The target is the YcgL domain-containing protein ACICU_01724 from Acinetobacter baumannii.

Target sequence: MHCDIYRSSKKDEMYIYIARPNYPDETEQADPFEKVPEAVLQAFGRATFVMHLELAPTRKLARVNVLHVLDSLQTKGFFIQMPPEGLINPNAVEPEGLRGA

Starting minibinder sequence: SERELFRDLADLMRQITIIEDKKEAKALIMKVARKHGLSLDEFIKSLLRFIRRDRELSKGHKRRAFRHILLALIGEIGEEKAVRAWRELKRILQ

Co-folded model of the target and the binder:
């Protein structure tokens, strides 16, 4: 499944994935956000394109489960990725990530 | 130009935190470095210069993106350079 990913103007690291069933065809357009509820669009603000991705059940995404993304894209036509919730463990951010590599 | 480089670096910082795979991450990084004719050392220095000047990305975003970039490049630049670059990032984001 193909999707386009946009970033929020209002919140850093907030993304919306939009299904793109006509990829790679650029035959246009309806509004890509037509299936997105208005309240969500208002909270999201201006959308700026980030990247296209092809999704499959085997694809790993950095912060979200691809199966949840695929389900949302198939049933609703969009998926919202919220920014990271603050530090759940303040000590987990630190250099050990590089040293433990 | 530096303006074009910084625009591409900002885009990269946003893209790099979406994907998990280090090979895909390295491909995105190399595309920017090759486009601007940068060695990996010059790329890291330019990225640190961008991070210092940028006011749009959060500190958490900058840390997570930079960490992922260093881990994707660690086979090419080595652990010593990666640790030095990480220390410089921490100074910038204090």
């Amino acid at each position: 499944m193909h999707c386009d990913i946009y970033r929020s103007s209002k919140k850093d690291e907030m993304y919306i994935y939009i299904a793109r069933p006509n990829y790679p065809d650029e035959t246009e357009q309806a509004d890509p956000f037509e299936k997105v509820p208005e309240a969500v669009l208002q909270a999201f603000g201006r959308a700026t394109f980030v990247m296209h991705l092809e999704l499959a059940p085997t694809r790993k995404l950095a912060r979200v489960n691809v199966l949840h993304v695929l389900d949302s894209l198939q049933t609703k036509g969009f998926f919202i990725q919220m920014p990271p919730e603050g530090l759940i463990n303040p000590n987990a951010v630190e250099p050990e990530g590089l040293r433990g590599a | 130009s530096e303006r074009e480089l910084f625009r591409d670096l900002a885009d990269l910082m946003r893209q790099i935190t979406i994907i998990e795979d280090k090979k895909e991450a390295k491909a995105l990084i190399m595309k920017v470095a090759r486009k601007h004719g940068l060695s990996l050392d010059e790329f890291i220095k330019s990225l640190l210069r961008f991070i210092r000047r940028d006011r749009e990305l959060s500190k958490g975003h900058k840390r997570r993106a930079f960490r992922h970039i260093l881990l994707a490049l660690i086979g090419e630049i080595g652990e010593e350079k990666a640790v030095r670059a990480w220390r410089e990032l921490k100074r910038i984001l204090q």

All structures and binding outcomes here are predicted by computation, not measured in a laboratory.

Q: The starting design is the first reference, meaning the best so far. What does lysine in place of binder Gln15 do? This helix 1 glutamine hydrogen-bonds to the target's Val50 backbone and rests against its Met51.

A: The design comes out far behind in the prediction, with no reliable bound arrangement. A charged amine may be a poor substitute for a neutral amide beside this hydrophobic strand.

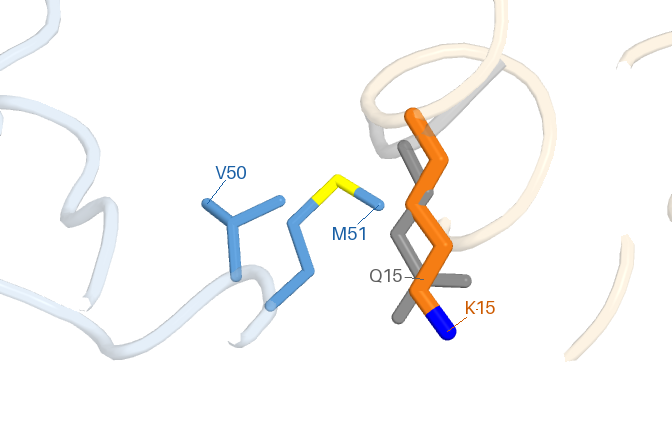
Lysine (orange) in place of binder Gln15 (gray), with target Val50 and Met51 (blue). Each close-up shows one of several predicted models, with close polar atoms joined by dashes; the text goes by what most predictions agree on, which may be fewer bonds.

Q: What about phenylalanine in place of binder Leu57 and glutamine in place of Arg64? The loop leucine grazes target Asp12. The helix 4 arginine forms a salt bridge with target Glu13, touches Pro84 and lies near the like-charged Arg63.

A: Predicted binding is about unchanged, so the reference stays. The binder shifts, setting Phe57 against target Arg7, while Gln64 hydrogen-bonds to target Arg63 and touches Ile88. These gains may offset the lost salt bridge.

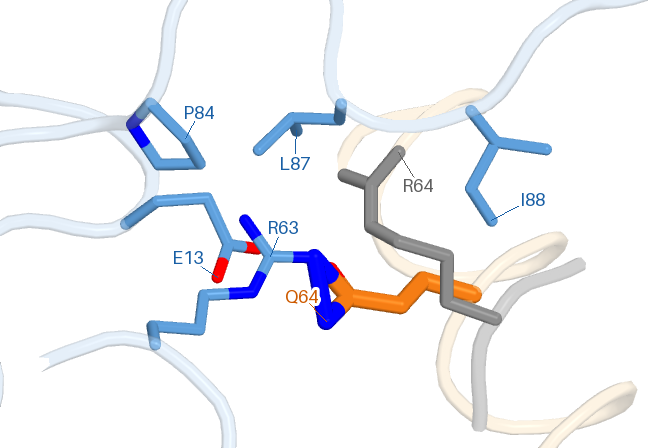
Glutamine in place of binder Arg64, with target Glu13, Arg63, Pro84 and Ile88.

Q: Binder Arg67 in helix 4 contacts target Gly97, and binder Trp86 in helix 5 contacts target Leu98. How do serine in place of Arg67 and phenylalanine in place of Trp86 fare?

A: The calculation strongly disfavors the pair and cannot place the binder confidently. Smaller side chains may weaken these contacts or the binder's own fold.

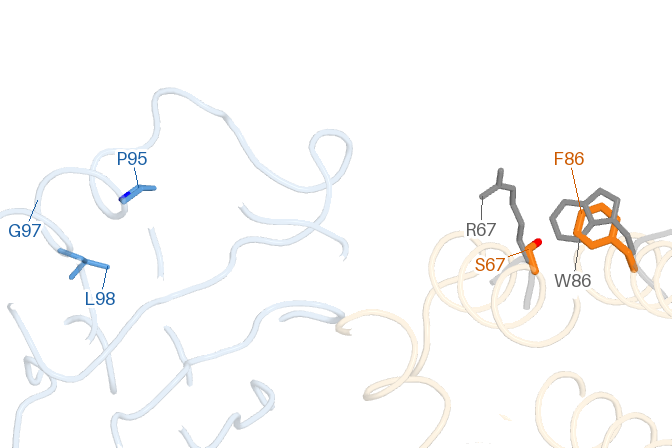
Serine and phenylalanine in place of binder Arg67 and Trp86, with target Pro95, Gly97 and Leu98.

Q: What follows from tryptophan in place of binder Gln15, which meets target Val50 and Met51, plus isoleucine in place of binder Arg64, the partner of target Glu13?

A: This is a much poorer predicted binder, and its position is uncertain. Tryptophan may be too bulky beside the strand, though either replacement could be responsible.

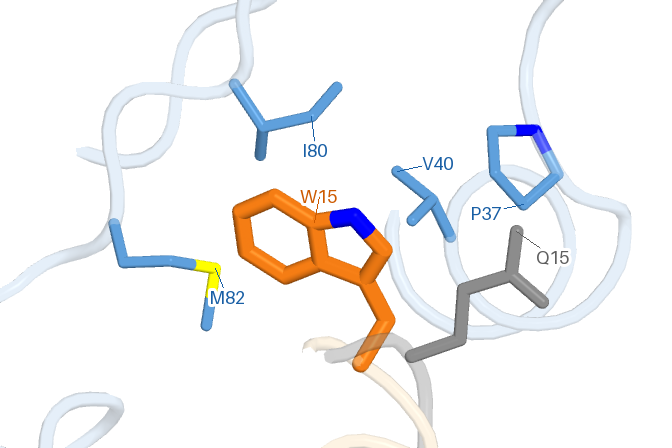
Tryptophan in place of binder Gln15, with the old binder overlaid on the new pose and target Pro37, Val40, Ile80 and Met82 drawn.

Q: Binder Thr17, in helix 1, brushes target Glu13, Tyr15, Ala62 and Arg63. What happens with lysine in place of Thr17 and valine in place of the binder's salt-bridging Arg64?

A: By the model, the design is far less likely to bind. No dependable pose emerges, so contacts cannot explain the loss.

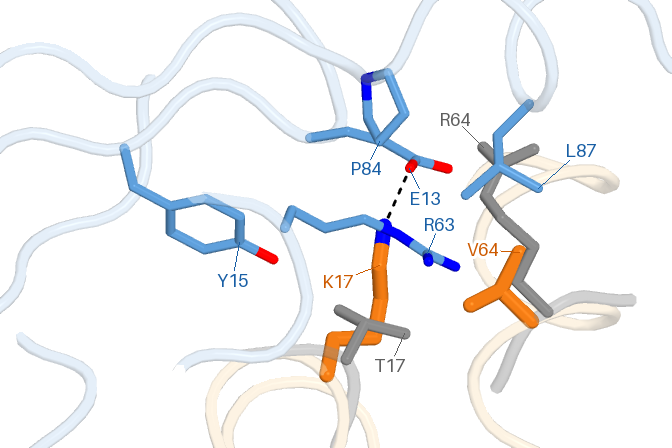
Lysine and valine in place of binder Thr17 and Arg64, with target Glu13, Tyr15, Arg63 and Pro84.

Q: Does lysine in place of binder Arg14 matter? This helix 1 arginine lies against target Arg7, also positive, and makes a backbone hydrogen bond to target Tyr15.

A: The design is predicted to bind worse. Lysine keeps those contacts, but binder Ser58 and His61 lose hydrogen bonds to target Asp12. That may outweigh gains elsewhere, including a salt bridge from binder Glu56 to target Arg7.

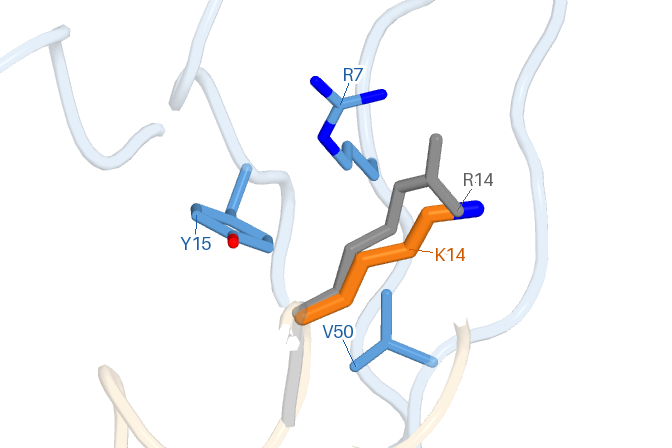
Lysine in place of binder Arg14, with target Arg7, Tyr15 and Val50.

Q: What does histidine in place of binder Arg64, the neighbor of target Glu13, Arg63 and Pro84, do alone?

A: It comes out about level in the prediction, and the starting design remains the reference. Histidine trades the salt bridge for a hydrogen bond to target Arg63, suggesting that the bridge is replaceable.

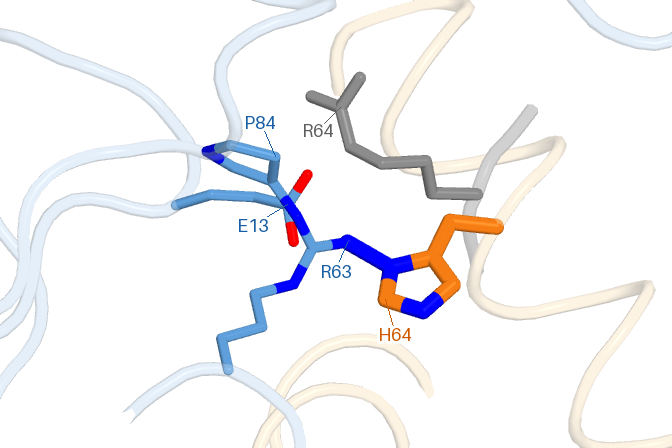
Histidine in place of binder Arg64, with target Glu13, Arg63 and Pro84.

Q: And arginine in place of binder Leu57, which only skims target Asp12?

A: The calculation heavily disfavors it and finds no trustworthy pose, despite the acidic neighbor. The binder's loop may need a nonpolar side chain here to hold its shape.

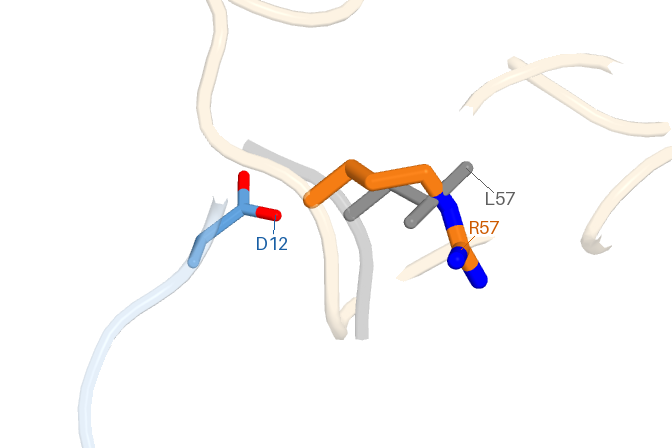
Arginine in place of binder Leu57, with target Asp12.

Q: This step puts methionine in place of binder Leu57 and threonine in place of Ser58. The leucine grazes target Asp12, and the serine hydrogen-bonds to it through backbone and side chain. What results?

A: The pair is predicted to bind better and becomes the reference. Met57 remains peripheral, while Thr58 keeps the hydrogen bonds and adds packing against target Asp12. Its extra methyl group may help, but the replacements are not separated here.

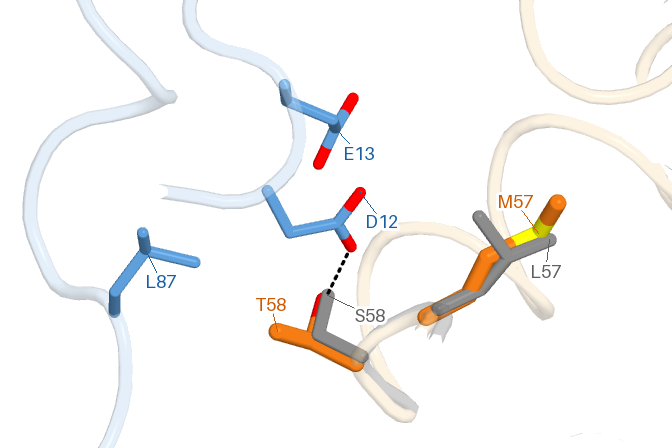
Methionine and threonine in place of binder Leu57 and Ser58, with the old binder overlaid on the new pose and target Asp12, Glu13 and Leu87 drawn.

Q: What about isoleucine in place of binder Leu9 and proline in place of Arg14, both in helix 1? The leucine has no lasting target contact, while the arginine meets target Arg7 and Tyr15.

A: The design comes out ahead in the prediction, and both replacements carry forward. Pro14 nestles against target Tyr15 and Val50, and binder Ile19 gains contact with target Met51 and Leu53. Proline often disrupts helices, but nonpolar packing and less charge repulsion may compensate. Ile9's share is unknown.

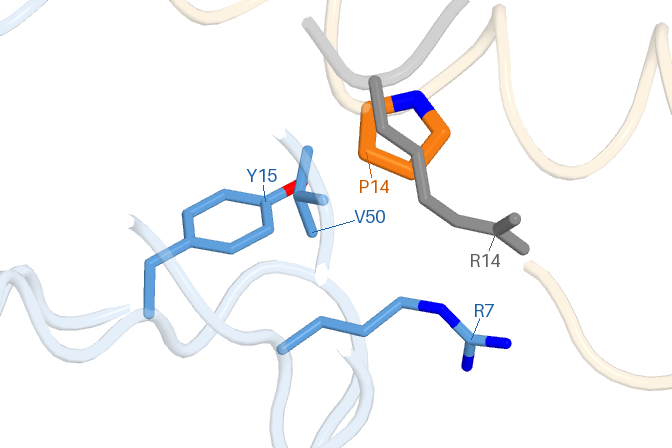
Proline in place of binder Arg14, with target Arg7, Tyr15 and Val50.

Q: Binder Leu70 in helix 4 leans on target Leu98, and binder Val83 in helix 5 just reaches target Gly100. How do tryptophan in place of Leu70 and proline in place of Val83 fare?

A: The calculation has no clear preference, so the reference holds. Neither new residue keeps a target contact, and the binder shifts, its Arg64 gaining a salt bridge with target Glu85. The lost contacts may matter little.

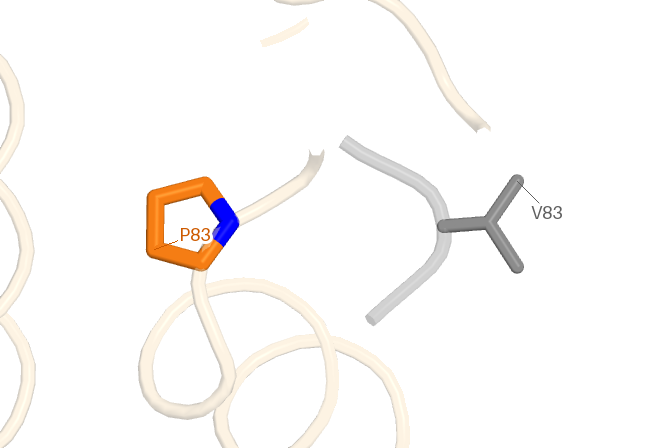
Proline in place of binder Val83, with the old binder overlaid on the new pose and no target residue near enough to draw.

Q: What comes of tryptophan in place of binder Glu20, a loop residue resting on target Lys60 and Leu61, with histidine in place of binder Arg64, which pairs with target Glu13?

A: The design is predicted to bind far worse. Trp20 adds contact with target Ala62, His64 hydrogen-bonds to target Arg63, and the pose moves. Histidine alone is tolerated in the starting design, so tryptophan's bulk or the lost negative charge is the likelier cause.

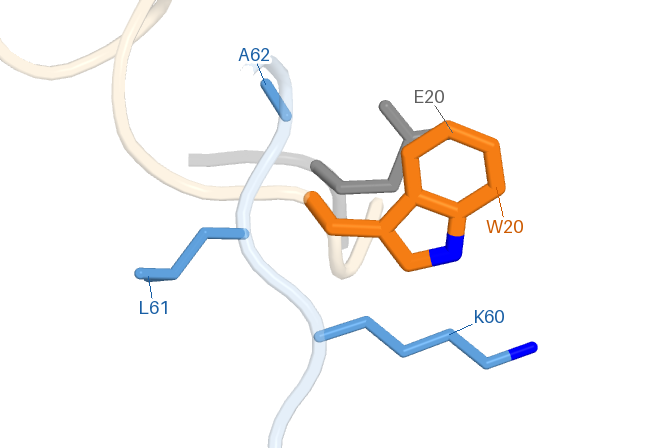
Tryptophan in place of binder Glu20, with target Lys60, Leu61 and Ala62.

Q: Binder Met57 makes only glancing contact with target Asp12. What does phenylalanine in place of Met57 do?

A: It is slightly favored by the calculation and joins the reference. The ring merely brushes target Arg7 and Asp12, so contacts do little to explain the gain.

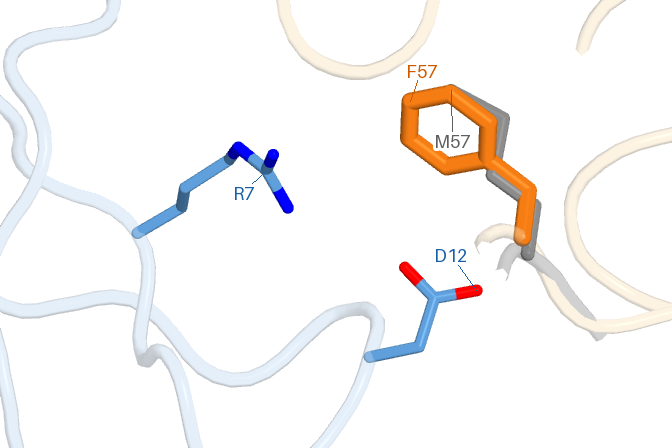
Phenylalanine in place of binder Met57, with target Arg7 and Asp12.

Q: How about methionine in place of binder Gln15 and serine in place of Thr58? The glutamine engages target Val50 and Met51, and the threonine holds target Asp12.

A: This is a poorer predicted binder. Ser58 preserves threonine's contacts, whereas Met15 touches only target Met51. Losing the hydrogen bond to the target's Val50 backbone is a plausible cause, though this step does not isolate it.

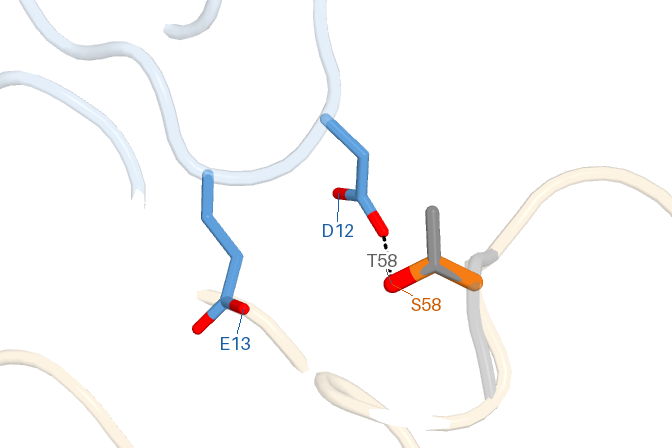
Serine in place of binder Thr58, with the old binder overlaid on the new pose and target Asp12 and Glu13 drawn.

Q: What does valine in place of binder Ile19, a loop residue lying against target Met51 and Leu53, change?

A: By the model, it is about as likely to bind, and isoleucine stays. The shorter valine keeps target Met51 but loses Leu53, perhaps offset by new contacts elsewhere.

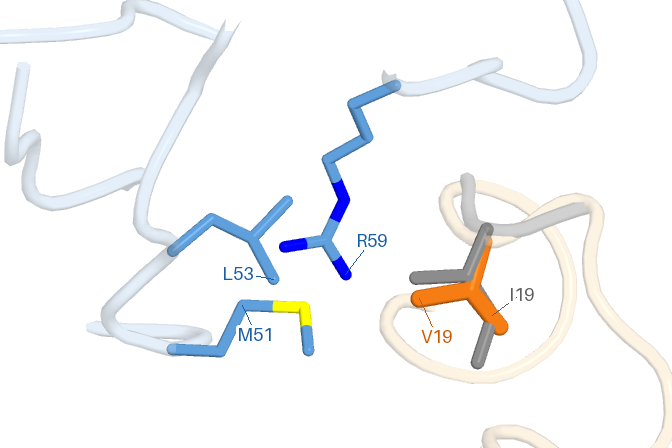
Valine in place of binder Ile19, with the old binder overlaid on the new pose and target Met51, Leu53 and Arg59 drawn.

The best design overall carries Ile9, Pro14, Phe57 and Thr58. It is predicted to bind far better than the start, with a confidently modelled interface.

Final sequence: SERELFRDIADLMPQITIIEDKKEAKALIMKVARKHGLSLDEFIKSLLRFIRRDREFTKGHKRRAFRHILLALIGEIGEEKAVRAWRELKRILQ

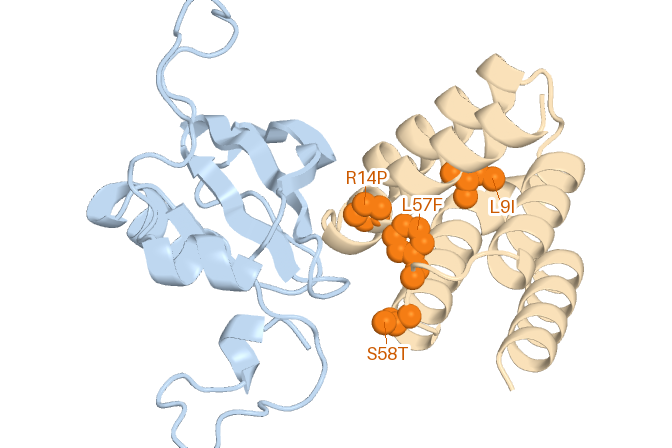
The final complex, with the target pale blue, the binder pale orange and the changed side chains as orange spheres.

The predictions favor nonpolar packing on the target's strands, with binder Pro14, Ile18 and Ile19 covering target Ile5, Tyr15, Val50, Met51 and Leu53. Hydrogen bonds to the target's backbone accompany it, from Gln15's amide to target Val50 and from Ile18's backbone to target Ala62.

At the target's loops, the favored side chains are polar. Binder Thr58 and His61 hydrogen-bond to target Asp12, while acidic binder Glu20 and Glu24 meet target Lys60 and Arg59. Binder position 64 accepts arginine, histidine or glutamine in at least some combinations, and position 57 does best with a nonpolar residue.

The predictions argue against lysine at binder position 14 or 15 and arginine at 57. Less certainly, because the replacements come in pairs, they discourage hydrophobic residues at 15 or 64, lysine at 17, tryptophan at 20, and shrinking Arg67 and Trp86 together.